Q: The target is large ribosomal subunit protein uL29: MPKLKSDELRKLKDEELQEKLFELRAELVKLKSAAKRGTLRKETGKIRAIRRSIARIITLINERK

The starting antibody Fv, numbered sequentially along each chain, is: VH: QVQLQESGPGLVKPSETLSLTCTVSGFSRSSGIFSWIRQPPGKGLEWIGYIFYGGSSNFHSPLKSRVTISVDTSKNQFSLKLSSVTAADTAVYYCAKGKPIALAGGDVGPFYFYWGQGTLVTVSS VL: DIQMTQSPSSLSASVGDRVTITCRASENINNGLAWYQQKQGKAPKLLLYAADKLEDGVPSRFSGSGSGTDYTLTISSLQPEDFATYFCQHSDPLQSTFGQGTKLEIK

Predicted structure:
């Protein structure tokens, strides 16, 4: 799972941001599936962190429009 | 001008591990979606799996227990290991670089804009 | 997993013909589909992605249409260099599936 901070994300080109967004969304799908199977507590924390990263990337994409 | 080139042994014995490397050039180092796709002689294409530059991966379900895909970011390489091979694993193996596509209804893809030339791997005693 | 069924499996046509190849998904794939051309002995080449988007450098005689489960590749006027095998592909974050292919031959 990639762990990029705001400053690192700002260095990415638009195409790279789209690829990171896709990667995080794919990981979110996998984690939600695993949480349903009984590792819910640990996966909930990861899910929240990924959602925050997704929101940050969407904000950056929109700022560049 | 992204370019991909497969390398590795062309002959593998049954029950052993098939191991291939894809070298990528003309590419940014901060992201990417890289896939292995194979084609048995005279047959169609079969997706094996992909890996993100960051190391997260997804695999074709029937192959999942036998497949490892990894990235070496220092060499701009990604690799395939397929364990316990049989004659059914004889194929041309392609590496490819994909892109996701943003649509109003959600993202789709990845779709493979860049392909290596392919390498034949034969599984034979 | 999602299955992709192409039809026809093979097709004979003449230069100048309009050619249509179809691909049906086992469930709605929301335009998560691409078309590839493969000439004998070579890697596949992307023609269209996201159902109807033409890749750079691909002639405008190639077009894609469809939605939901049913998708179509059309070649409006067949050229000699278009004789090849064509594959559709569904792709989403978790999985990817190719159709079995359509071989397009000279009549």
């Amino acid at each position: 799972m990639p762990k990029l901070k705001s400053d690192e994300l700002r260095k990415l080109k638009d195409e790279e941001l789209q690829e990171k967004l896709f990667e995080l969304r794919a990981e979110l799908v996998k984690l939600k599936s695993a949480a349903k199977r009984g590792t819910l507590r640990k996966e909930t924390g990861k899910i929240r962190a990924i959602r925050r990263s997704i929101a940050r990337i969407i904000t950056l994409i929109n700022e560049r429009k | 001008q992204v370019q991909l080139q497969e390398s590795g042994p062309g002959l593998v014995k049954p029950s052993e591990t098939l191991s291939l490397t894809c070298t990528v050039s003309g590419f940014s180092r901060s992201s990417g979606i890289f896939s292995w796709i194979r084609q048995p002689p005279g047959k169609g294409l079969e997706w094996i799996g992909y890996i993100f530059y960051g190391g997260s991966s997804n695999f074709h379900s029937p192959l999942k227990s036998r497949v490892t895909i990894s990235v070496d970011t220092s060499k701009n390489q990604f690799s395939l290991k397929l364990s316990s091979v049989t004659a059914a694993d004889t194929a041309v193996y392609y590496c490819a670089k994909g892109k996701p596509i943003a649509l109003a209804g959600g993202d789709v893809g990845p779709f493979y804009f860049y392909w290596g030339q392919g390498t034949l791997v034969t599984v034979s005693s | 997993d999602i299955q992709m069924t192409q039809s026809p499996s093979s097709l004979s046509a003449s230069v100048g013909d309009r050619v249509t190849i179809t691909c049906r998904a086992s469930e709605n794939i929301n335009n998560g589909l691409a078309w590839y051309q493969q000439k004998q002995g070579k890697a596949p080449k992307l023609l269209l992605y996201a159902a109807d988007k033409l890749e750079d450098g691909v002639p405008s005689r190639f077009s894609g249409s469809g939605s939901g489960t049913d998708y179509t590749l059309t070649i409006s006027s067949l050229q000699p260099e278009d004789f090849a095998t064509y594959f559709c592909q569904h792709s989403d974050p978790l999985q990817s599936t190719f159709g079995q292919g359509t071989k397009l031959e000279i009549k």

A: All structures and effects on binding here are computed, with outcomes drawn from an interface score rather than an experiment.

Q: What do heavy-chain S31K and F52Q do?

A: The variant ranks worse. Originally, S31 in CDR-H1 hydrogen-bonds to target E19, and F52 in CDR-H2 lies against target F22, E23 and A26. Losing that nonpolar ring may be costly, but the new pose is too uncertain to tell.

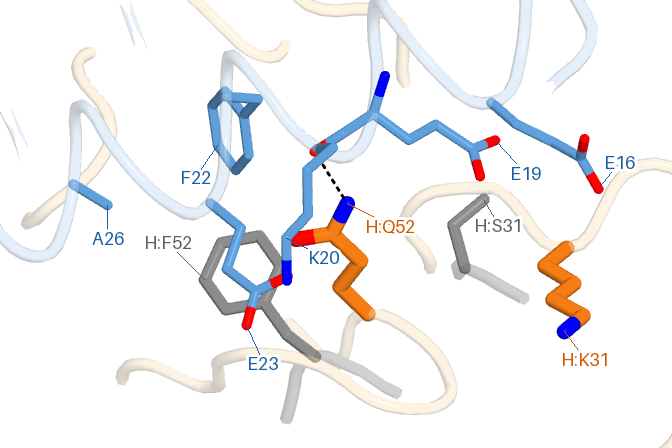
Heavy-chain F52Q and S31K near target E19, F22 and E23, with old side chains gray, new ones orange and target residues blue. The close-ups each come from a single predicted structure, whose polar contacts are dashed; the discussion ignores those that don't recur across predictions.

Q: What about heavy-chain P100A with light-chain L94A?

A: Predicted affinity is lower. In CDR-H3, A100 keeps the proline's contact with target F22 but not E19, while A94 in CDR-L3 no longer reaches target V29. Heavy-chain K97 also loses its salt bridge to target E19. Either truncation could be responsible.

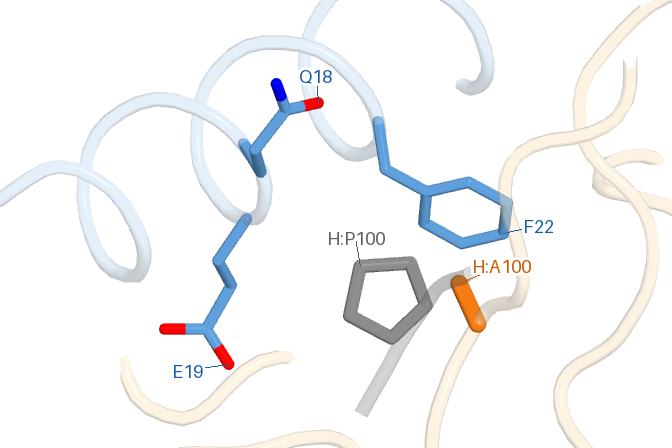
Heavy-chain P100A beside target Q18, E19 and F22.

Q: And heavy-chain G54S with P110L?

A: This is expected to be a stronger binder and becomes the running best. In CDR-H2, serine supplies a hydroxyl that hydrogen-bonds to target E23, which glycine only grazed. L110 in CDR-H3 keeps a nonpolar contact with target F22, and heavy-chain Y50 joins it there. These gains may outweigh lost contacts with target E15 and E16.

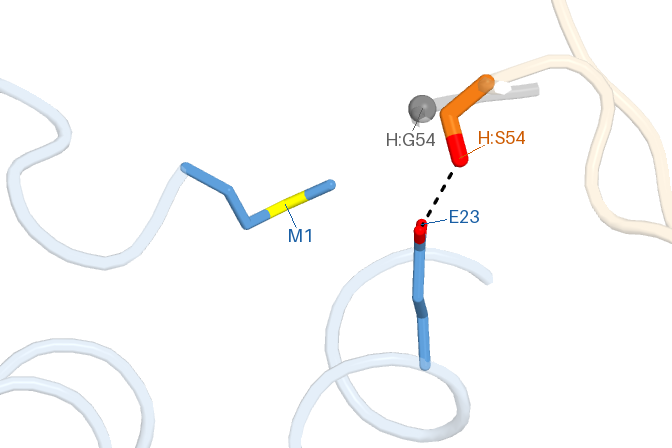
Heavy-chain G54S beside target E23.

Q: How does heavy-chain F52K with light-chain P93F fare?

A: It ranks far worse than the running best. Heavy-chain F52 rested against target F22 and E23, and light-chain P93, in CDR-L3, against target A26. A charge beside the target's aromatic ring could be unfavorable, though no reliable pose emerges to show it.

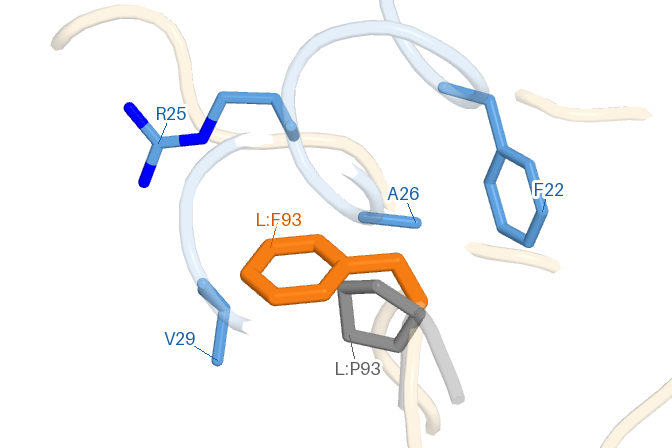
Light-chain P93F near target F22, R25, A26 and V29.

Q: What comes of heavy-chain K99Y and G106V, both in CDR-H3?

A: Predicted affinity is about the same, so neither is kept. Tyrosine touches target E15 as lysine did, suggesting that a positive charge is dispensable there. V106 gives up the glycine's backbone hydrogen bond to target R25, while heavy-chain S30 gains a bond to target E16.

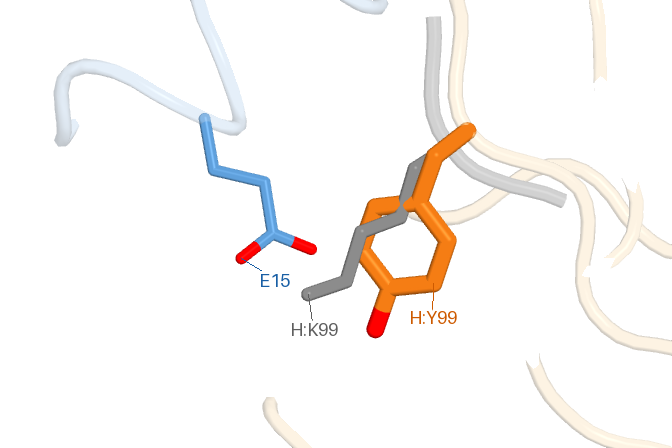
Heavy-chain K99Y beside target E15.

Q: And heavy-chain P100L with light-chain L94Y?

A: A much weaker binder is expected. Heavy-chain L100 still meets target Q18, E19 and F22, but light-chain Y94 holds only V29, losing A26 and K30. Heavy-chain K97 loses its salt bridges to target E15 and E19. The added bulk may shift the fit.

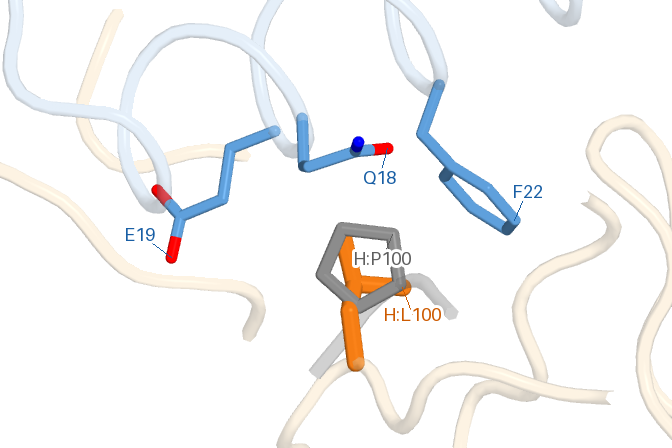
Heavy-chain P100L against target Q18, E19 and F22.

Q: What if light-chain P93F is paired with heavy-chain F52Y?

A: The variant ranks about level and is not kept. Heavy-chain Y52 preserves the contacts with target F22 and E23. Light-chain F93 extends from target A26 to F22 and R25, while heavy-chain Y50 loses F22. Since P93F is tolerated here, F52K is the likelier cause of the earlier drop.

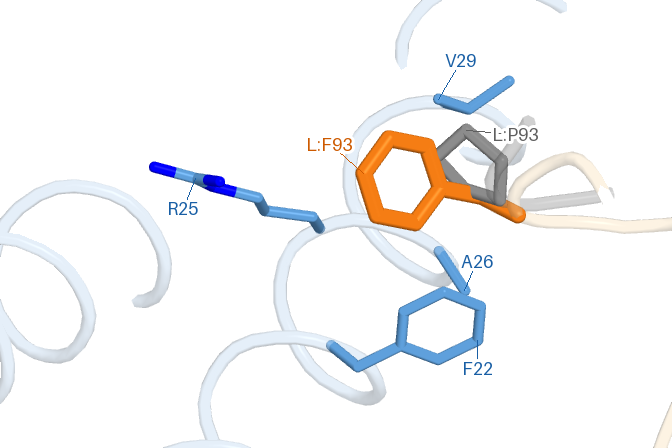
Light-chain P93F against target F22, R25 and A26.

Q: What do heavy-chain F52M and A102L do?

A: Predicted affinity is higher, making this the running best. In CDR-H3, A102 merely brushed target Q18; leucine bonds to it through the backbone and reaches target L21, I58 and I61, a hydrophobic patch that suits its branched side chain. M52 keeps target E23 and trades F22 for E19. The new patch is a plausible explanation, but neither substitution is tested alone.

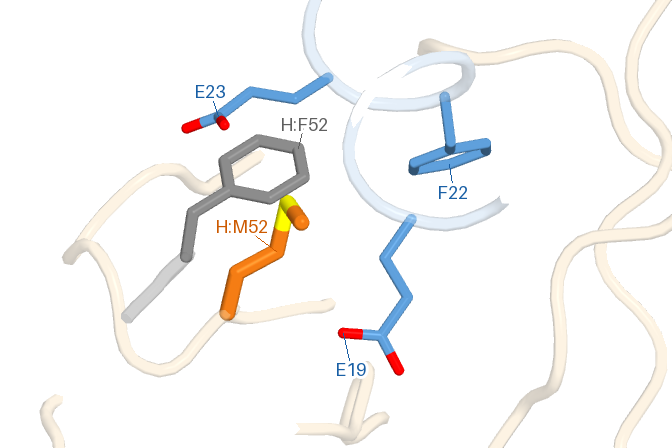
Heavy-chain F52M near target E19, F22 and E23.

Q: How about heavy-chain S31A and V108T?

A: The score shows no real difference, and both are left behind. A31 lacks the hydroxyl that was by now bonding to target E15. In CDR-H3, T108 keeps target F22 and exchanges valine's contact with L21 for a hydrogen bond to R25, perhaps offsetting the losses.

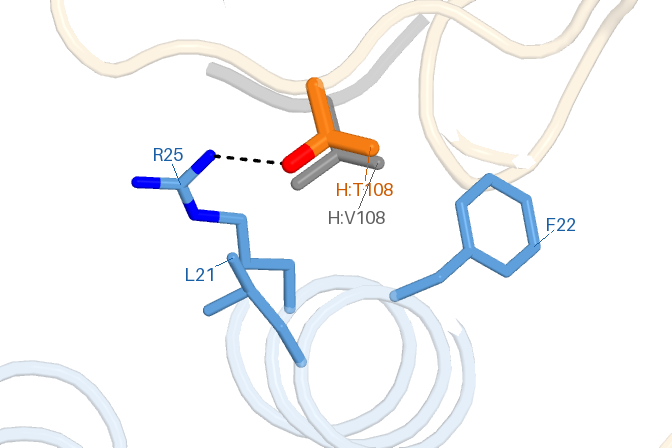
Heavy-chain V108T near target L21, F22 and R25.

Q: And heavy-chain S31K together with P100A?

A: This variant is superior by the score and becomes the running best. K31 loses the bond to target E15 and only skims E19, but heavy-chain S30 now bonds to E15. A100 retains target Q18 and F22 while releasing E19. Lysine may suit the acidic surroundings, although no salt bridge appears. Both substitutions featured in losing variants, so their partners or the changed background probably matter.

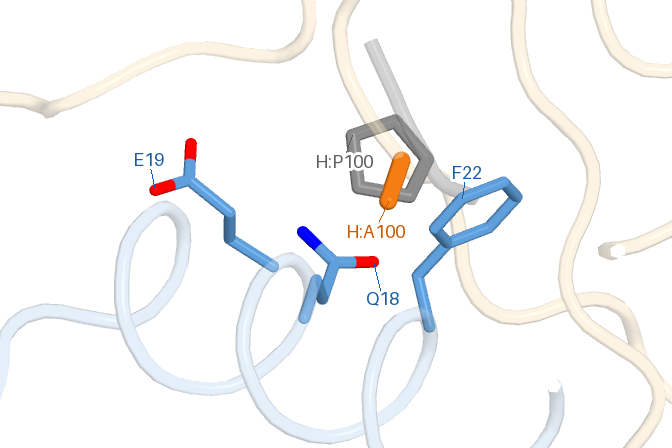
Heavy-chain P100A near target Q18, E19 and F22.

Q: What happens with heavy-chain S56T and light-chain P93A?

A: The ranking holds steady, so the running best stands. In CDR-H2, T56 adds a hydrogen bond to serine's contact with target E23. Light-chain A93 touches target F22, R25 and A26 just as proline did, so the ring seems unnecessary.

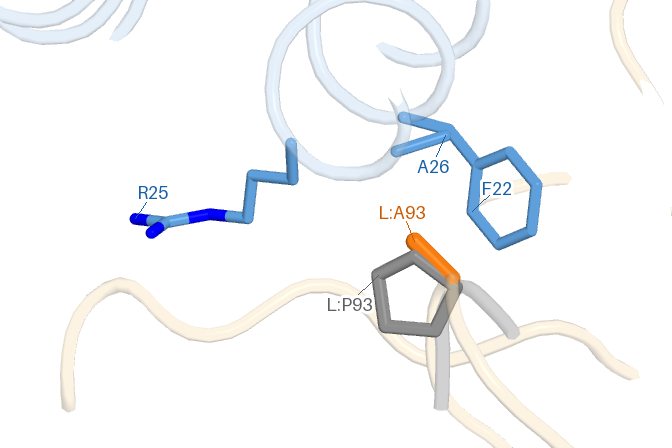
Light-chain P93A against target F22, R25 and A26.

Q: What about heavy-chain G32F and I33Y, in CDR-H1?

A: Predicted affinity is far lower. F32 loses the glycine's backbone hydrogen bond to target E19. Y33 keeps isoleucine's contacts with target E19 and F22 and bonds to the backbone of E19 and E23, yet heavy-chain M52, S56 and K99 all lose contacts. The adjacent rings may crowd a closely fitted loop.

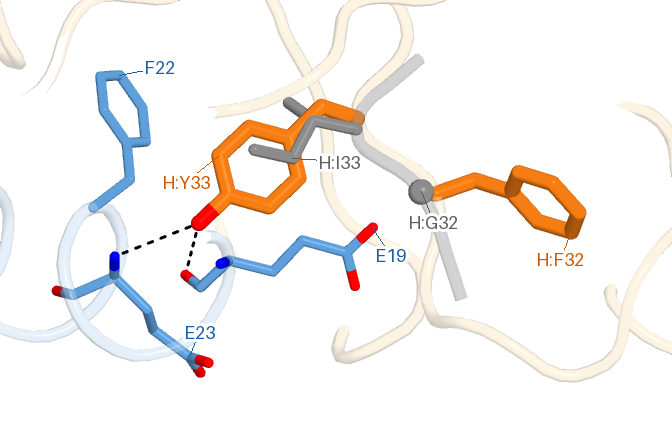
Heavy-chain I33Y and G32F near target E19, F22 and E23.

Q: And heavy-chain S56T with light-chain G32Q?

A: It ranks much the same and is not adopted. Heavy-chain T56 sits against target E23 as serine did, this time without a hydrogen bond. Light-chain position 32, in CDR-L1, makes no lasting contact with either residue.

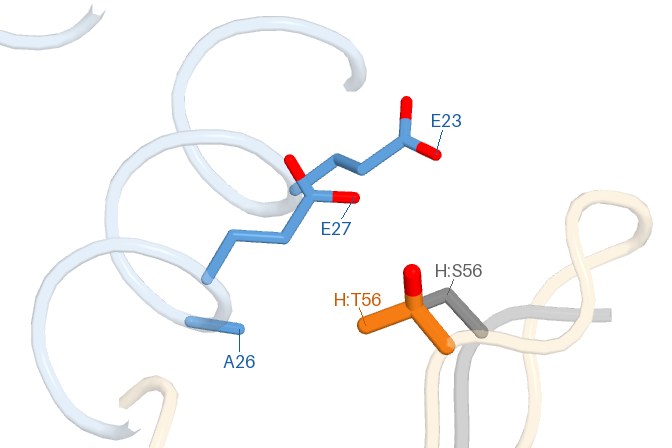
Heavy-chain S56T near target E23, A26 and E27.

Q: How do heavy-chain S57M and light-chain L94E fare?

A: Predicted affinity hardly moves, and neither is kept. In CDR-H2, M57 loses the backbone hydrogen bond to target K30. Light-chain E94 keeps target V29 but loses A26 and K30, forming no salt bridge with that lysine. The contacts do not explain why these losses cost so little.

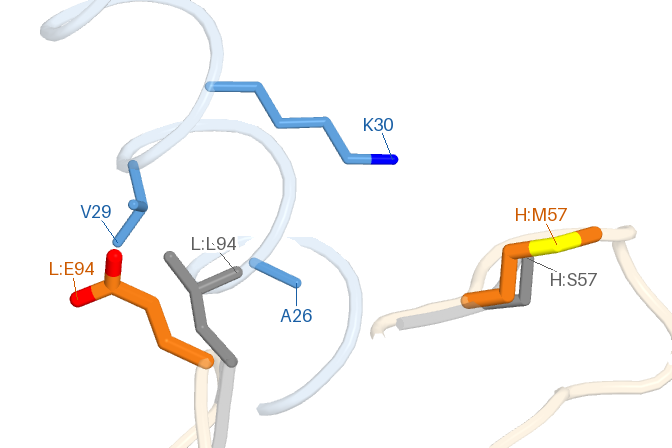
Light-chain L94E and heavy-chain S57M near target A26, V29 and K30.

Q: What about reverting with heavy-chain S54G, alongside light-chain D92E?

A: A comparable binder is expected, so the running best stays. Heavy-chain G54 loses the hydrogen bond to target E23, but nearby S56 forms one, possibly compensating. In CDR-L3, E92 only grazes target F22, as aspartate did.

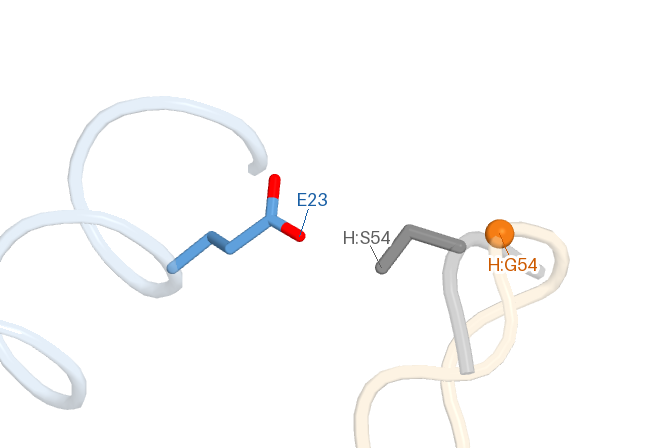
Heavy-chain S54G beside target E23.

Q: And heavy-chain S54H with light-chain L94M?

A: The two designs are about equal by the score, and nothing is carried forward. Heavy-chain H54 also gives up target E23, this time with no replacement bond, suggesting that the bond is dispensable in this background. Light-chain M94, flexible and nonpolar, preserves leucine's contacts with target A26, V29 and K30.

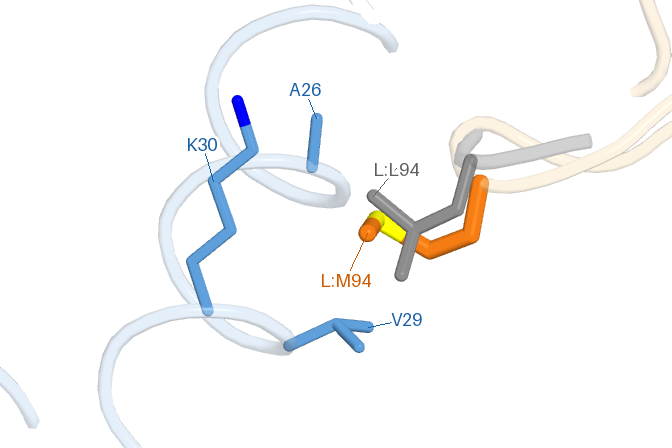
Light-chain L94M against target A26, V29 and K30.

Q: What do heavy-chain G106D and V108I do?

A: Predicted affinity is essentially unchanged, so neither is kept. D106 retains the backbone bond to target R25 and reaches I58. The larger I108 adds target Q18 and R25 to valine's L21 and F22. Placing a carboxylate beside hydrophobic I58 may offset the broader contact.

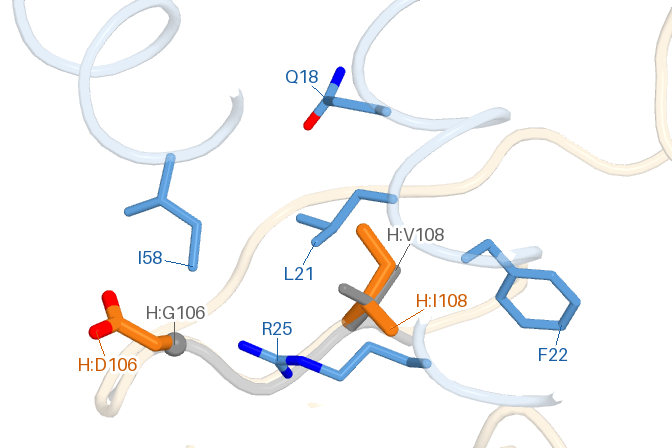
Heavy-chain V108I and G106D near target Q18, L21, F22, R25 and I58.

Q: Which design is best overall?

A: The one carrying heavy-chain S31K, F52M, G54S, P100A, A102L and P110L, with the light chain unchanged. It ranks far better than the start, and its predicted interface is moderately confident.

Its sequence is: VH: QVQLQESGPGLVKPSETLSLTCTVSGFSRSKGIFSWIRQPPGKGLEWIGYIMYSGSSNFHSPLKSRVTISVDTSKNQFSLKLSSVTAADTAVYYCAKGKAILLAGGDVGLFYFYWGQGTLVTVSS VL: DIQMTQSPSSLSASVGDRVTITCRASENINNGLAWYQQKQGKAPKLLLYAADKLEDGVPSRFSGSGSGTDYTLTISSLQPEDFATYFCQHSDPLQSTFGQGTKLEIK

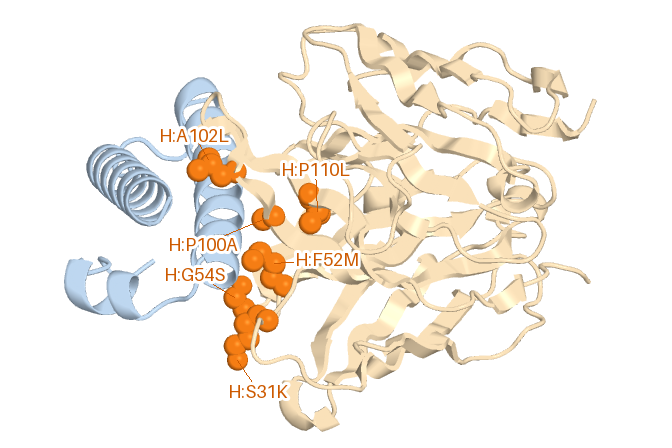
The whole final complex, with the target pale blue, the binder pale orange and side chains that differ from the start as orange spheres.

Q: What does this target want from a binder?

A: The predictions favor nonpolar cover for its helical face. Target F22 is central, surrounded by heavy-chain I33, Y50, A100, V108 and L110 and light-chain P93. Leucine at heavy-chain 102 extends the interface to target I58 and I61, while leucine or methionine at light-chain 94 covers target A26, V29 and K30. Heavy-chain 52 appears to suit methionine or an aromatic ring.

Around this core, heavy-chain S30 and S54 offer hydroxyls to target E15 and E23, and the heavy-chain G32 backbone bonds to target E19. The bonds from heavy-chain 54, 57 and 106 can be lost with little predicted cost, and extra contacts alone do not ensure a better rank.

The predictions disfavor glutamine or lysine at heavy-chain 52, paired aromatics at heavy-chain 32 and 33, and shrinking or enlarging heavy-chain 100 and light-chain 94 together. Because the substitutions come in pairs, these preferences remain inferences.